# A minibinder for ribosomal protein bS20

The target is bS20, a protein of the small ribosomal subunit, from a Gemmatimonadota bacterium. Its binding site spans two helical stretches and an intervening loop.

Target sequence: MPQIKSAKKRQRQTESRTLRNKEHRSQLRSAIKKVRGAATKDEATAALKQAEVLIDRAAGKNLIHRNAANRQKSRLHKAVTNKA

Starting binder, 92 residues: GPDPPFVMVDVKGGDAEFFIDVEPEEAKRVVKAIENSAELRKHLKADPKTGSITAVVPRDEAVSFLRRLERILRRNGLSFDDLRDVYRRLRQ

Backbone model:
């Protein structure tokens, strides 16, 4: 029954993709929190660099819309600029 | 008006974990609006001062939670990006 074998392969690929996407979302969430919660501008700047990479990657994987990605990067840059 | 909030959801077993990020100048108002809703505030788990808000919601309440959140935040002047993928993830 070829359809059953194809369905099992697609299920394994879907499960792997789902796990990688969950890990990516978790990393992105943590990176955003680090920017927002950084105690110093130096810490916020370092965290921003990581967050930008993760945001761009998420948009490239269609985990978030490009417009949402660009807006979020702008917000985080503003947050870093405003650190004392 | 204000830009749409950044919204992500992860489904973790029997729970949905929402991550909602807004501008800091909107965060206090957004959190107060959530806290004024008994249905929403019971799930709030994050420090609102930073604009990063977390809510952990049982899966069977998650769609109702998100619909009410959208309604309340729209009343407070926020728009939303397309959330169809978020709703689809909740309904799996």
């Amino acid at each position: 029954m070829p359809q059953i074998k194809s369905a099992k392969k697609r299920q394994r690929q879907t499960e792997s993709r789902t796990l990688r996407n969950k890990e990516h979302r978790s990393q992105l969430r943590s990176a955003i929190k680090k920017v927002r919660g950084a105690a110093t501008k130096d810490e916020a700047t370092a965290a921003l660099k990581q967050a930008e990479v993760l945001i761009d990657r998420a948009a490239g994987k269609n985990l978030i819309h490009r417009n949402a990605a660009n807006r979020q990067k702008s917000r985080l840059h503003k947050a870093v600029t405003n650190k004392a | 008006g204000p830009d749409p909030p950044f919204v992500m959801v992860d489904v973790k077993g029997g729970d949905a974990e929402f991550f909602i990020d807004v501008e800091p100048e909107e965060a206090k108002r957004v959190v107060k609006a959530i806290e004024n809703s008994a249905e929403l505030r019971k799930h709030l788990k994050a420090d609102p001062k930073t604009g990063s808000i977390t809510a952990v919601v049982p899966r069977d309440e998650a769609v109702s939670f998100l619909r009410r959140l959208e309604r309340i935040l729209r009343r407070n002047g926020l728009s939303f990006d397309d959330l169809r993928d978020v709703y689809r993830r909740l309904r799996q």

All structures and outcomes here are computed, so they are plausible predictions that no experiment has checked. Each trial edits the parent, the best binder so far, which stays unchanged unless a variant is carried forward.

## The strands and their surroundings

Problem 1. What does alanine in place of Val9, in the first strand, do?

Solution. Predicted affinity falls sharply. Valine grazes target Arg25, while the alanine variant makes a backbone hydrogen bond to target Leu63. Binder Asp10 loses its salt bridge to Arg29, and binder Val22 its hydrogen bond to Arg36, which may explain the fall.

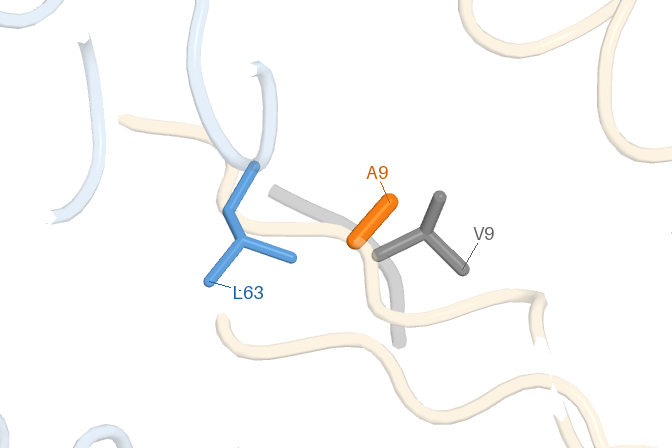
Alanine in place of Val9 near target Leu63, with the old side chain overlaid in gray, the new in orange and the target in blue. Only one of the repeated predictions is pictured each time, with dashes for its possible hydrogen bonds; the text counts only contacts that most of the models share.

Problem 2. How do arginine in place of second-strand Phe19 and leucine in place of loop residue Glu23 fare?

Solution. The pair is far inferior by the score, with no reliable pose. Phe19 lies against target Arg29, Ile32 and Lys33, where arginine could be repelled. Leucine cannot keep Glu23's salt bridge to target Arg75.

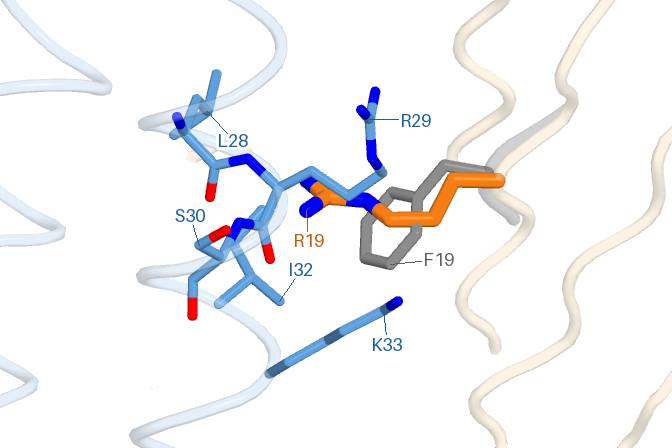
Arginine in place of Phe19, overlaid on the parent's pose near target Arg29, Ile32 and Lys33.

Problem 3. What about tyrosine in place of Phe19?

Solution. Predicted affinity falls steeply, and the binder's placement becomes uncertain. Tyrosine adds only a hydroxyl, so the patch around target Ile32 may lack room for a polar tip.

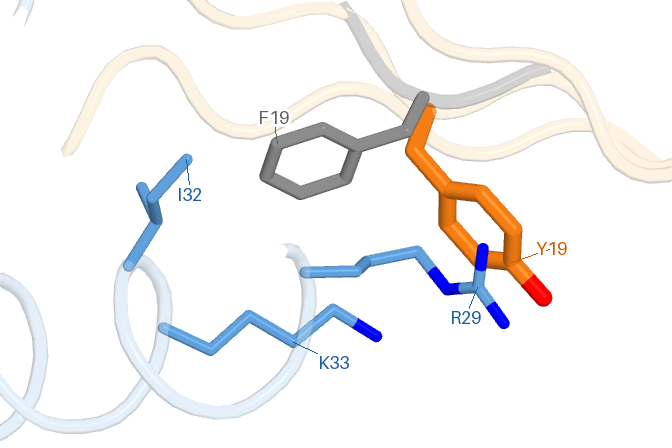
Tyrosine in place of Phe19, overlaid on the parent's pose near target Arg29, Ile32 and Lys33.

Problem 4. What follows from methionine in place of Glu25, in the first helix?

Solution. The variant is much inferior by the score. Glutamate pairs with target Lys78, whereas uncharged methionine finds no lasting contact. The pose shifts, and binder Pro4 loses its backbone hydrogen bond to Arg75. The charge pair may help position the binder.

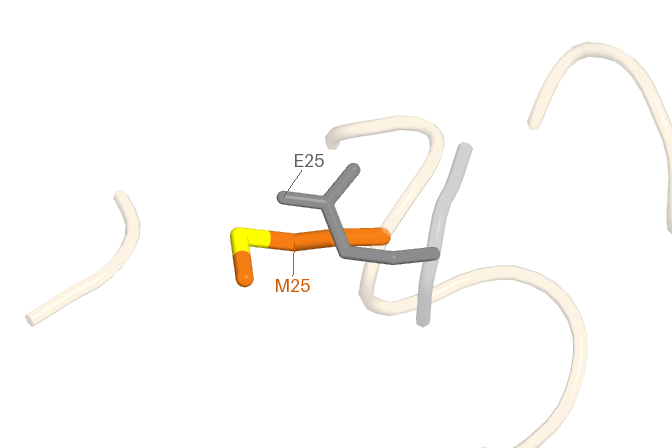
Methionine in place of Glu25, with the old binder overlaid on the new pose.

## Loops and faces across the interface

Problem 5. How do leucine in place of loop residue Pro5 and asparagine in place of fourth-helix Asp85 perform?

Solution. Predicted affinity rises, and both edits are carried forward. Leucine, like proline, only brushes target Arg75. Asparagine rests against target Leu63 and Ile64, where aspartate had no stable contact, and binder Asp81 and Asp82 gain packing on Ala68 and His65, respectively. A neutral amide may suit this nonpolar patch, but neither edit is tested alone.

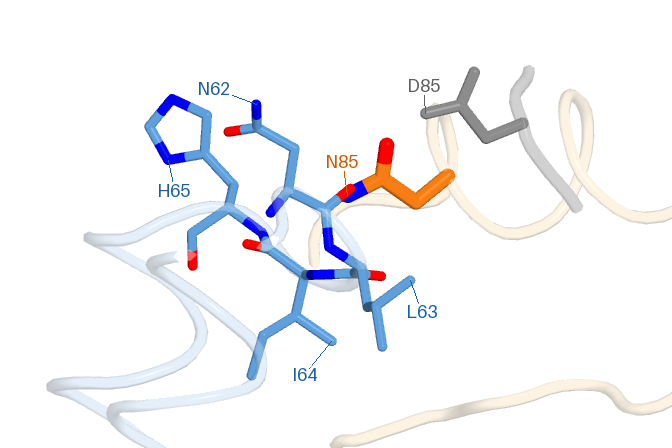
Asparagine in place of Asp85 beside target Asn62, Leu63, Ile64 and His65.

Problem 6. What happens with proline in place of Met8, in the first strand?

Solution. Predicted affinity falls heavily, and no dependable pose emerges. Methionine nestles against target Leu28 and Arg29. Proline lacks both that reach and a backbone NH, so it may disrupt the strand too.

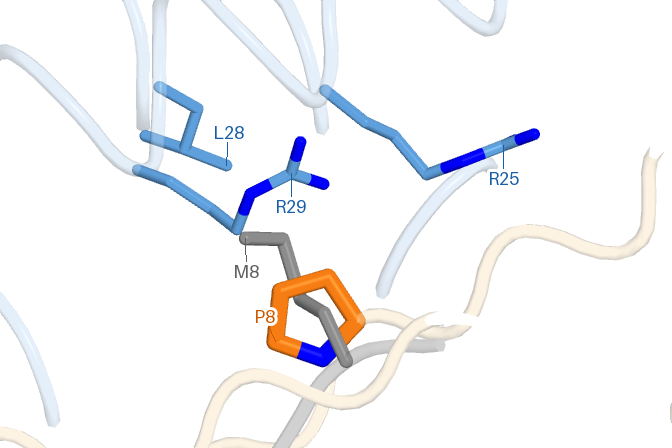
Proline in place of Met8 near target Arg25, Leu28 and Arg29.

Problem 7. What does histidine in place of loop residue Asp82 do?

Solution. It is about level by the score. Both side chains lean on target His65, although binder Arg84 loses its hydrogen bond there. A negative charge seems dispensable at this position.

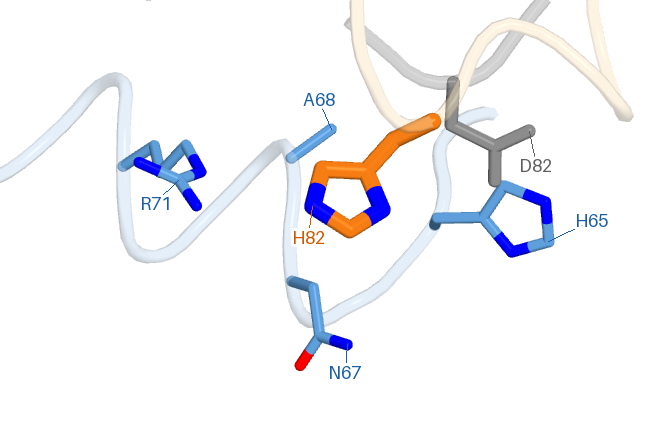
Histidine in place of Asp82 near target His65 and Ala68.

Problem 8. How do alanine in place of Phe19 and asparagine in place of fourth-helix Arg89 fare?

Solution. Together they are inferior by the score. Alanine still meets target Arg29 but misses Ile32 and Lys33. Asparagine removes a positive charge near target Arg25, yet the lost ring packing probably outweighs any relief.

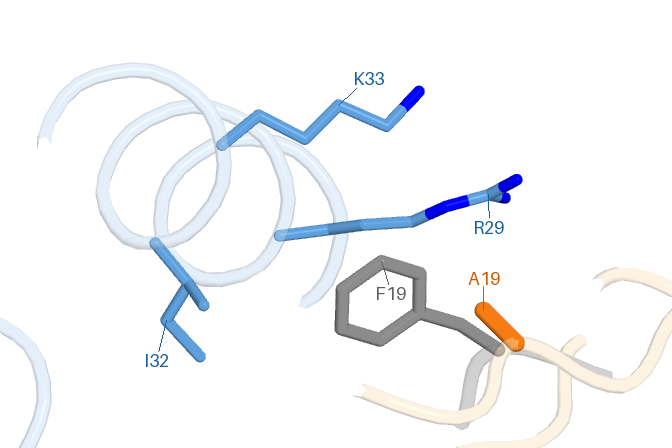
Alanine in place of Phe19 facing target Arg29, Ile32 and Lys33.

Problem 9. What about glutamine in place of loop residue Thr50?

Solution. Predicted affinity holds roughly steady. Either residue rests on target Lys33, suggesting that this spot accepts neutral polar side chains of different lengths.

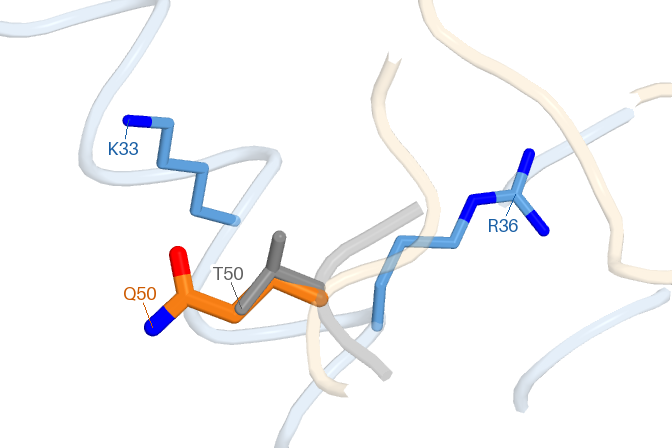
Glutamine in place of Thr50 near target Lys33 and Arg36.

## Around target Ile32 and Gln72

Problem 10. What follows from leucine in place of loop residue Phe6 and threonine in place of Phe19?

Solution. Predicted affinity falls drastically, leaving no trustworthy pose. Phe6 covers target Ile32, Ile64 and Gln72, and Phe19 also meets Ile32. Smaller residues probably leave this surface poorly covered.

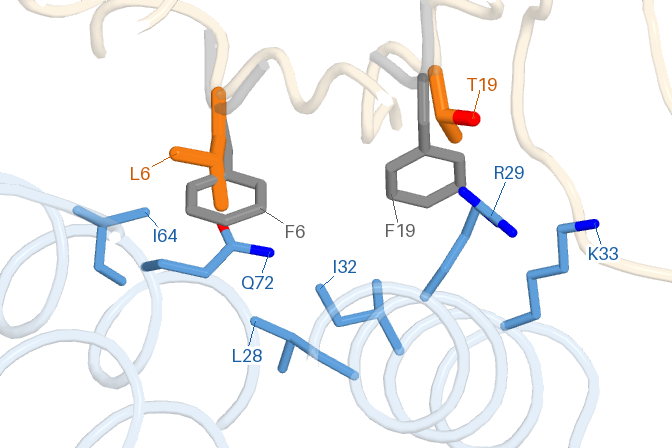
Leucine in place of Phe6 and threonine in place of Phe19, overlaid on the parent's pose around target Ile32, Ile64 and Gln72.

Problem 11. How do glycine in place of Asp21 and aspartate in place of Glu23, both in a loop, perform?

Solution. They are far inferior by the score. Glycine gives up packing on target Ile32, a salt bridge to Arg36 and a hydrogen bond to Gln72. Position 23 only skims target Arg36 before and after, making the loss of Asp21 the likelier cause.

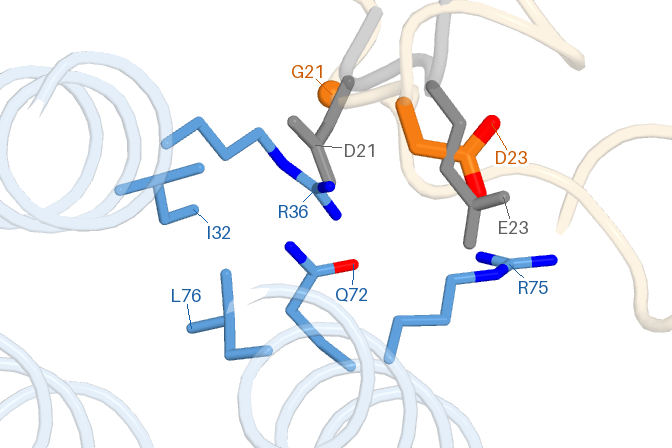
Glycine in place of Asp21 and aspartate in place of Glu23 near target Arg36, Gln72 and Arg75.

Problem 12. What does glutamine in place of Phe6 do?

Solution. Predicted affinity falls a long way. Glutamine loses target Ile32 and merely brushes Ile64, Ala68 and Gln72. A flexible polar chain appears a poor substitute for a ring between two isoleucines.

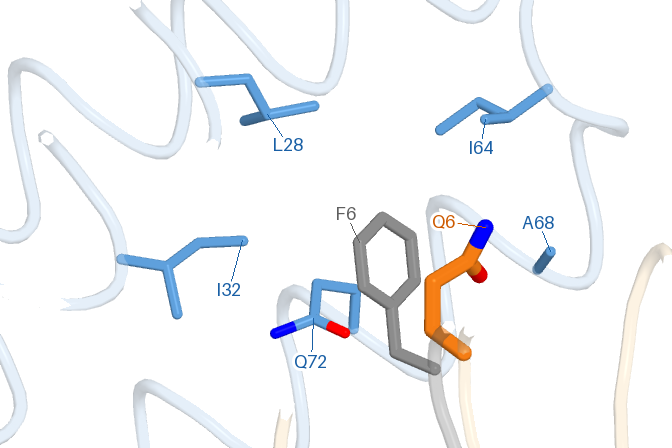
Glutamine in place of Phe6 near target Ile32, Ile64 and Gln72.

## The first strand and nearby loop

Problem 13. How does alanine in place of Val9 fare in the current parent?

Solution. It is superior by the score and is carried forward. Both residues only graze target Arg25, but binder Val11 gains a backbone hydrogen bond to Lys22, and binder Glu23 gains packing on Arg75 and a salt bridge to Lys78. The effect seems indirect and dependent on context, since the same edit fared far worse before Leu5 and Asn85 were present.

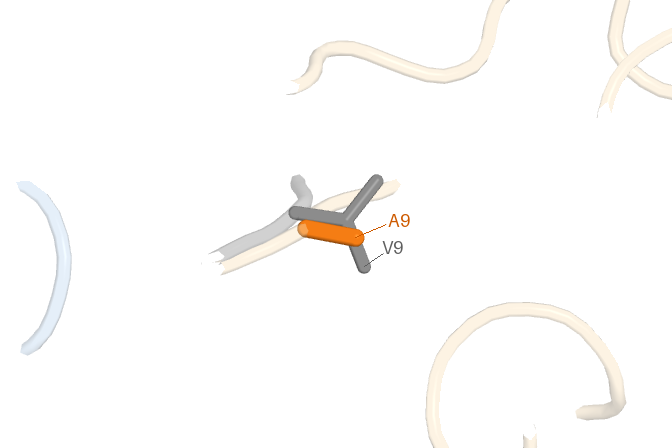
Alanine in place of Val9, with no target residue close enough to draw.

Problem 14. What about tryptophan in place of Phe6 and glutamate in place of Met8?

Solution. Predicted affinity falls. Tryptophan keeps target Ile64 and Gln72 but trades Ile32 for Leu28. Glutamate leaves methionine's partners, target Leu28, Arg29 and Ile64, for Arg25. Either edit could spoil the nonpolar fit.

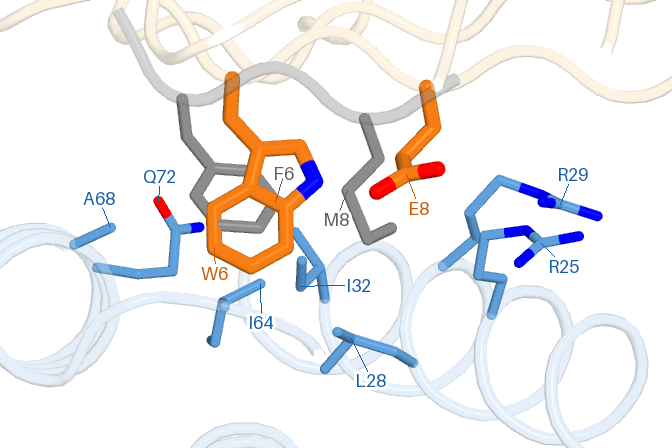
Tryptophan in place of Phe6 and glutamate in place of Met8 near target Arg25, Leu28, Ile32 and Ile64.

## Facing target Arg71 and Arg75

Problem 15. How do glutamate in place of loop residue Asp81 and threonine in place of Asn85 perform?

Solution. The variant is inferior by the score. Aspartate bridges target Arg71 and Arg75, while the longer glutamate pairs only with Arg71. Threonine keeps just Leu63 from asparagine's light contacts with the target loop. Either change may contribute.

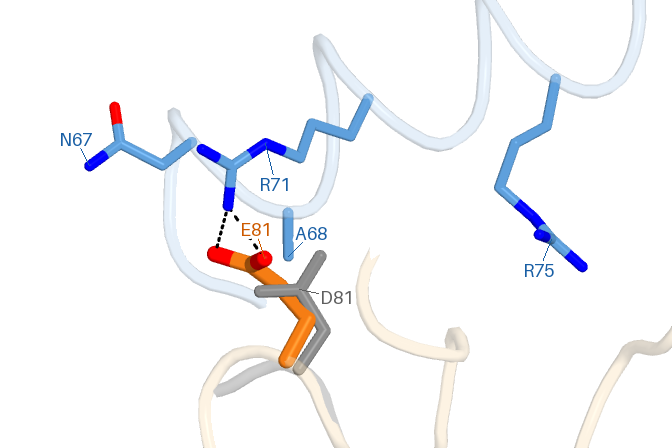
Glutamate in place of Asp81 near target Ala68, Arg71 and Arg75.

Problem 16. What follows from glycine in place of Glu25 and leucine in place of Asp81?

Solution. Predicted affinity falls. Glycine loses the salt bridge to target Lys78. Leucine rests on target Ala68 and Arg71 but cannot pair with either arginine. Packing apparently fails to replace the two acids.

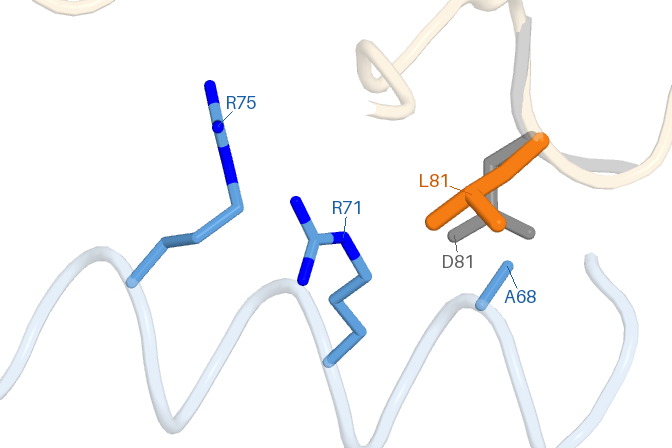
Leucine in place of Asp81 near target Ala68, Arg71 and Arg75.

## What the target favors

The best design comes from trial 13 and carries Leu5, Ala9 and Asn85. It is far superior to the start by the score, with a confidently modelled interface.

Final sequence: GPDPLFVMADVKGGDAEFFIDVEPEEAKRVVKAIENSAELRKHLKADPKTGSITAVVPRDEAVSFLRRLERILRRNGLSFDDLRNVYRRLRQ

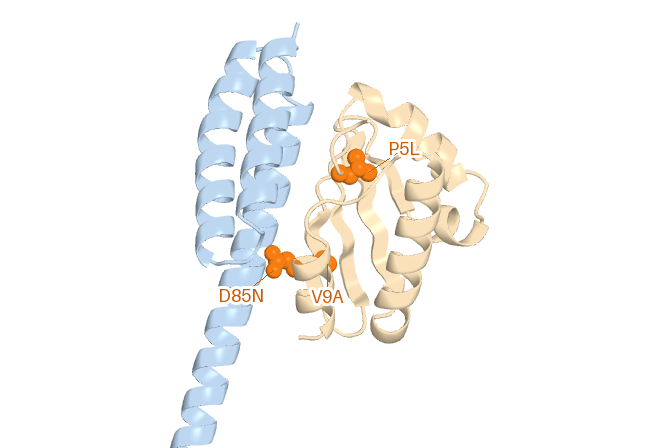
The final complex, with the target pale blue, the binder pale orange and the changed side chains as orange spheres.

The predictions favor a nonpolar center: binder Phe6 and Phe19 around target Ile32, with Met8 against Leu28 and Ile64. Around it they favor acids facing the target's positive charges: Asp21 at Arg36, Glu25 at Lys78, and Asp81 at Arg71 and Arg75. Binder positions 50 and 82 tolerate the polar substitutions tried, while Ala9 is favored only in the design carrying Leu5 and Asn85.

The predictions argue against replacing either phenylalanine, even with another aromatic residue, putting proline at position 8, or removing the acids at 21, 25 and 81. Several of these lessons rest on paired edits, so individual contributions remain uncertain.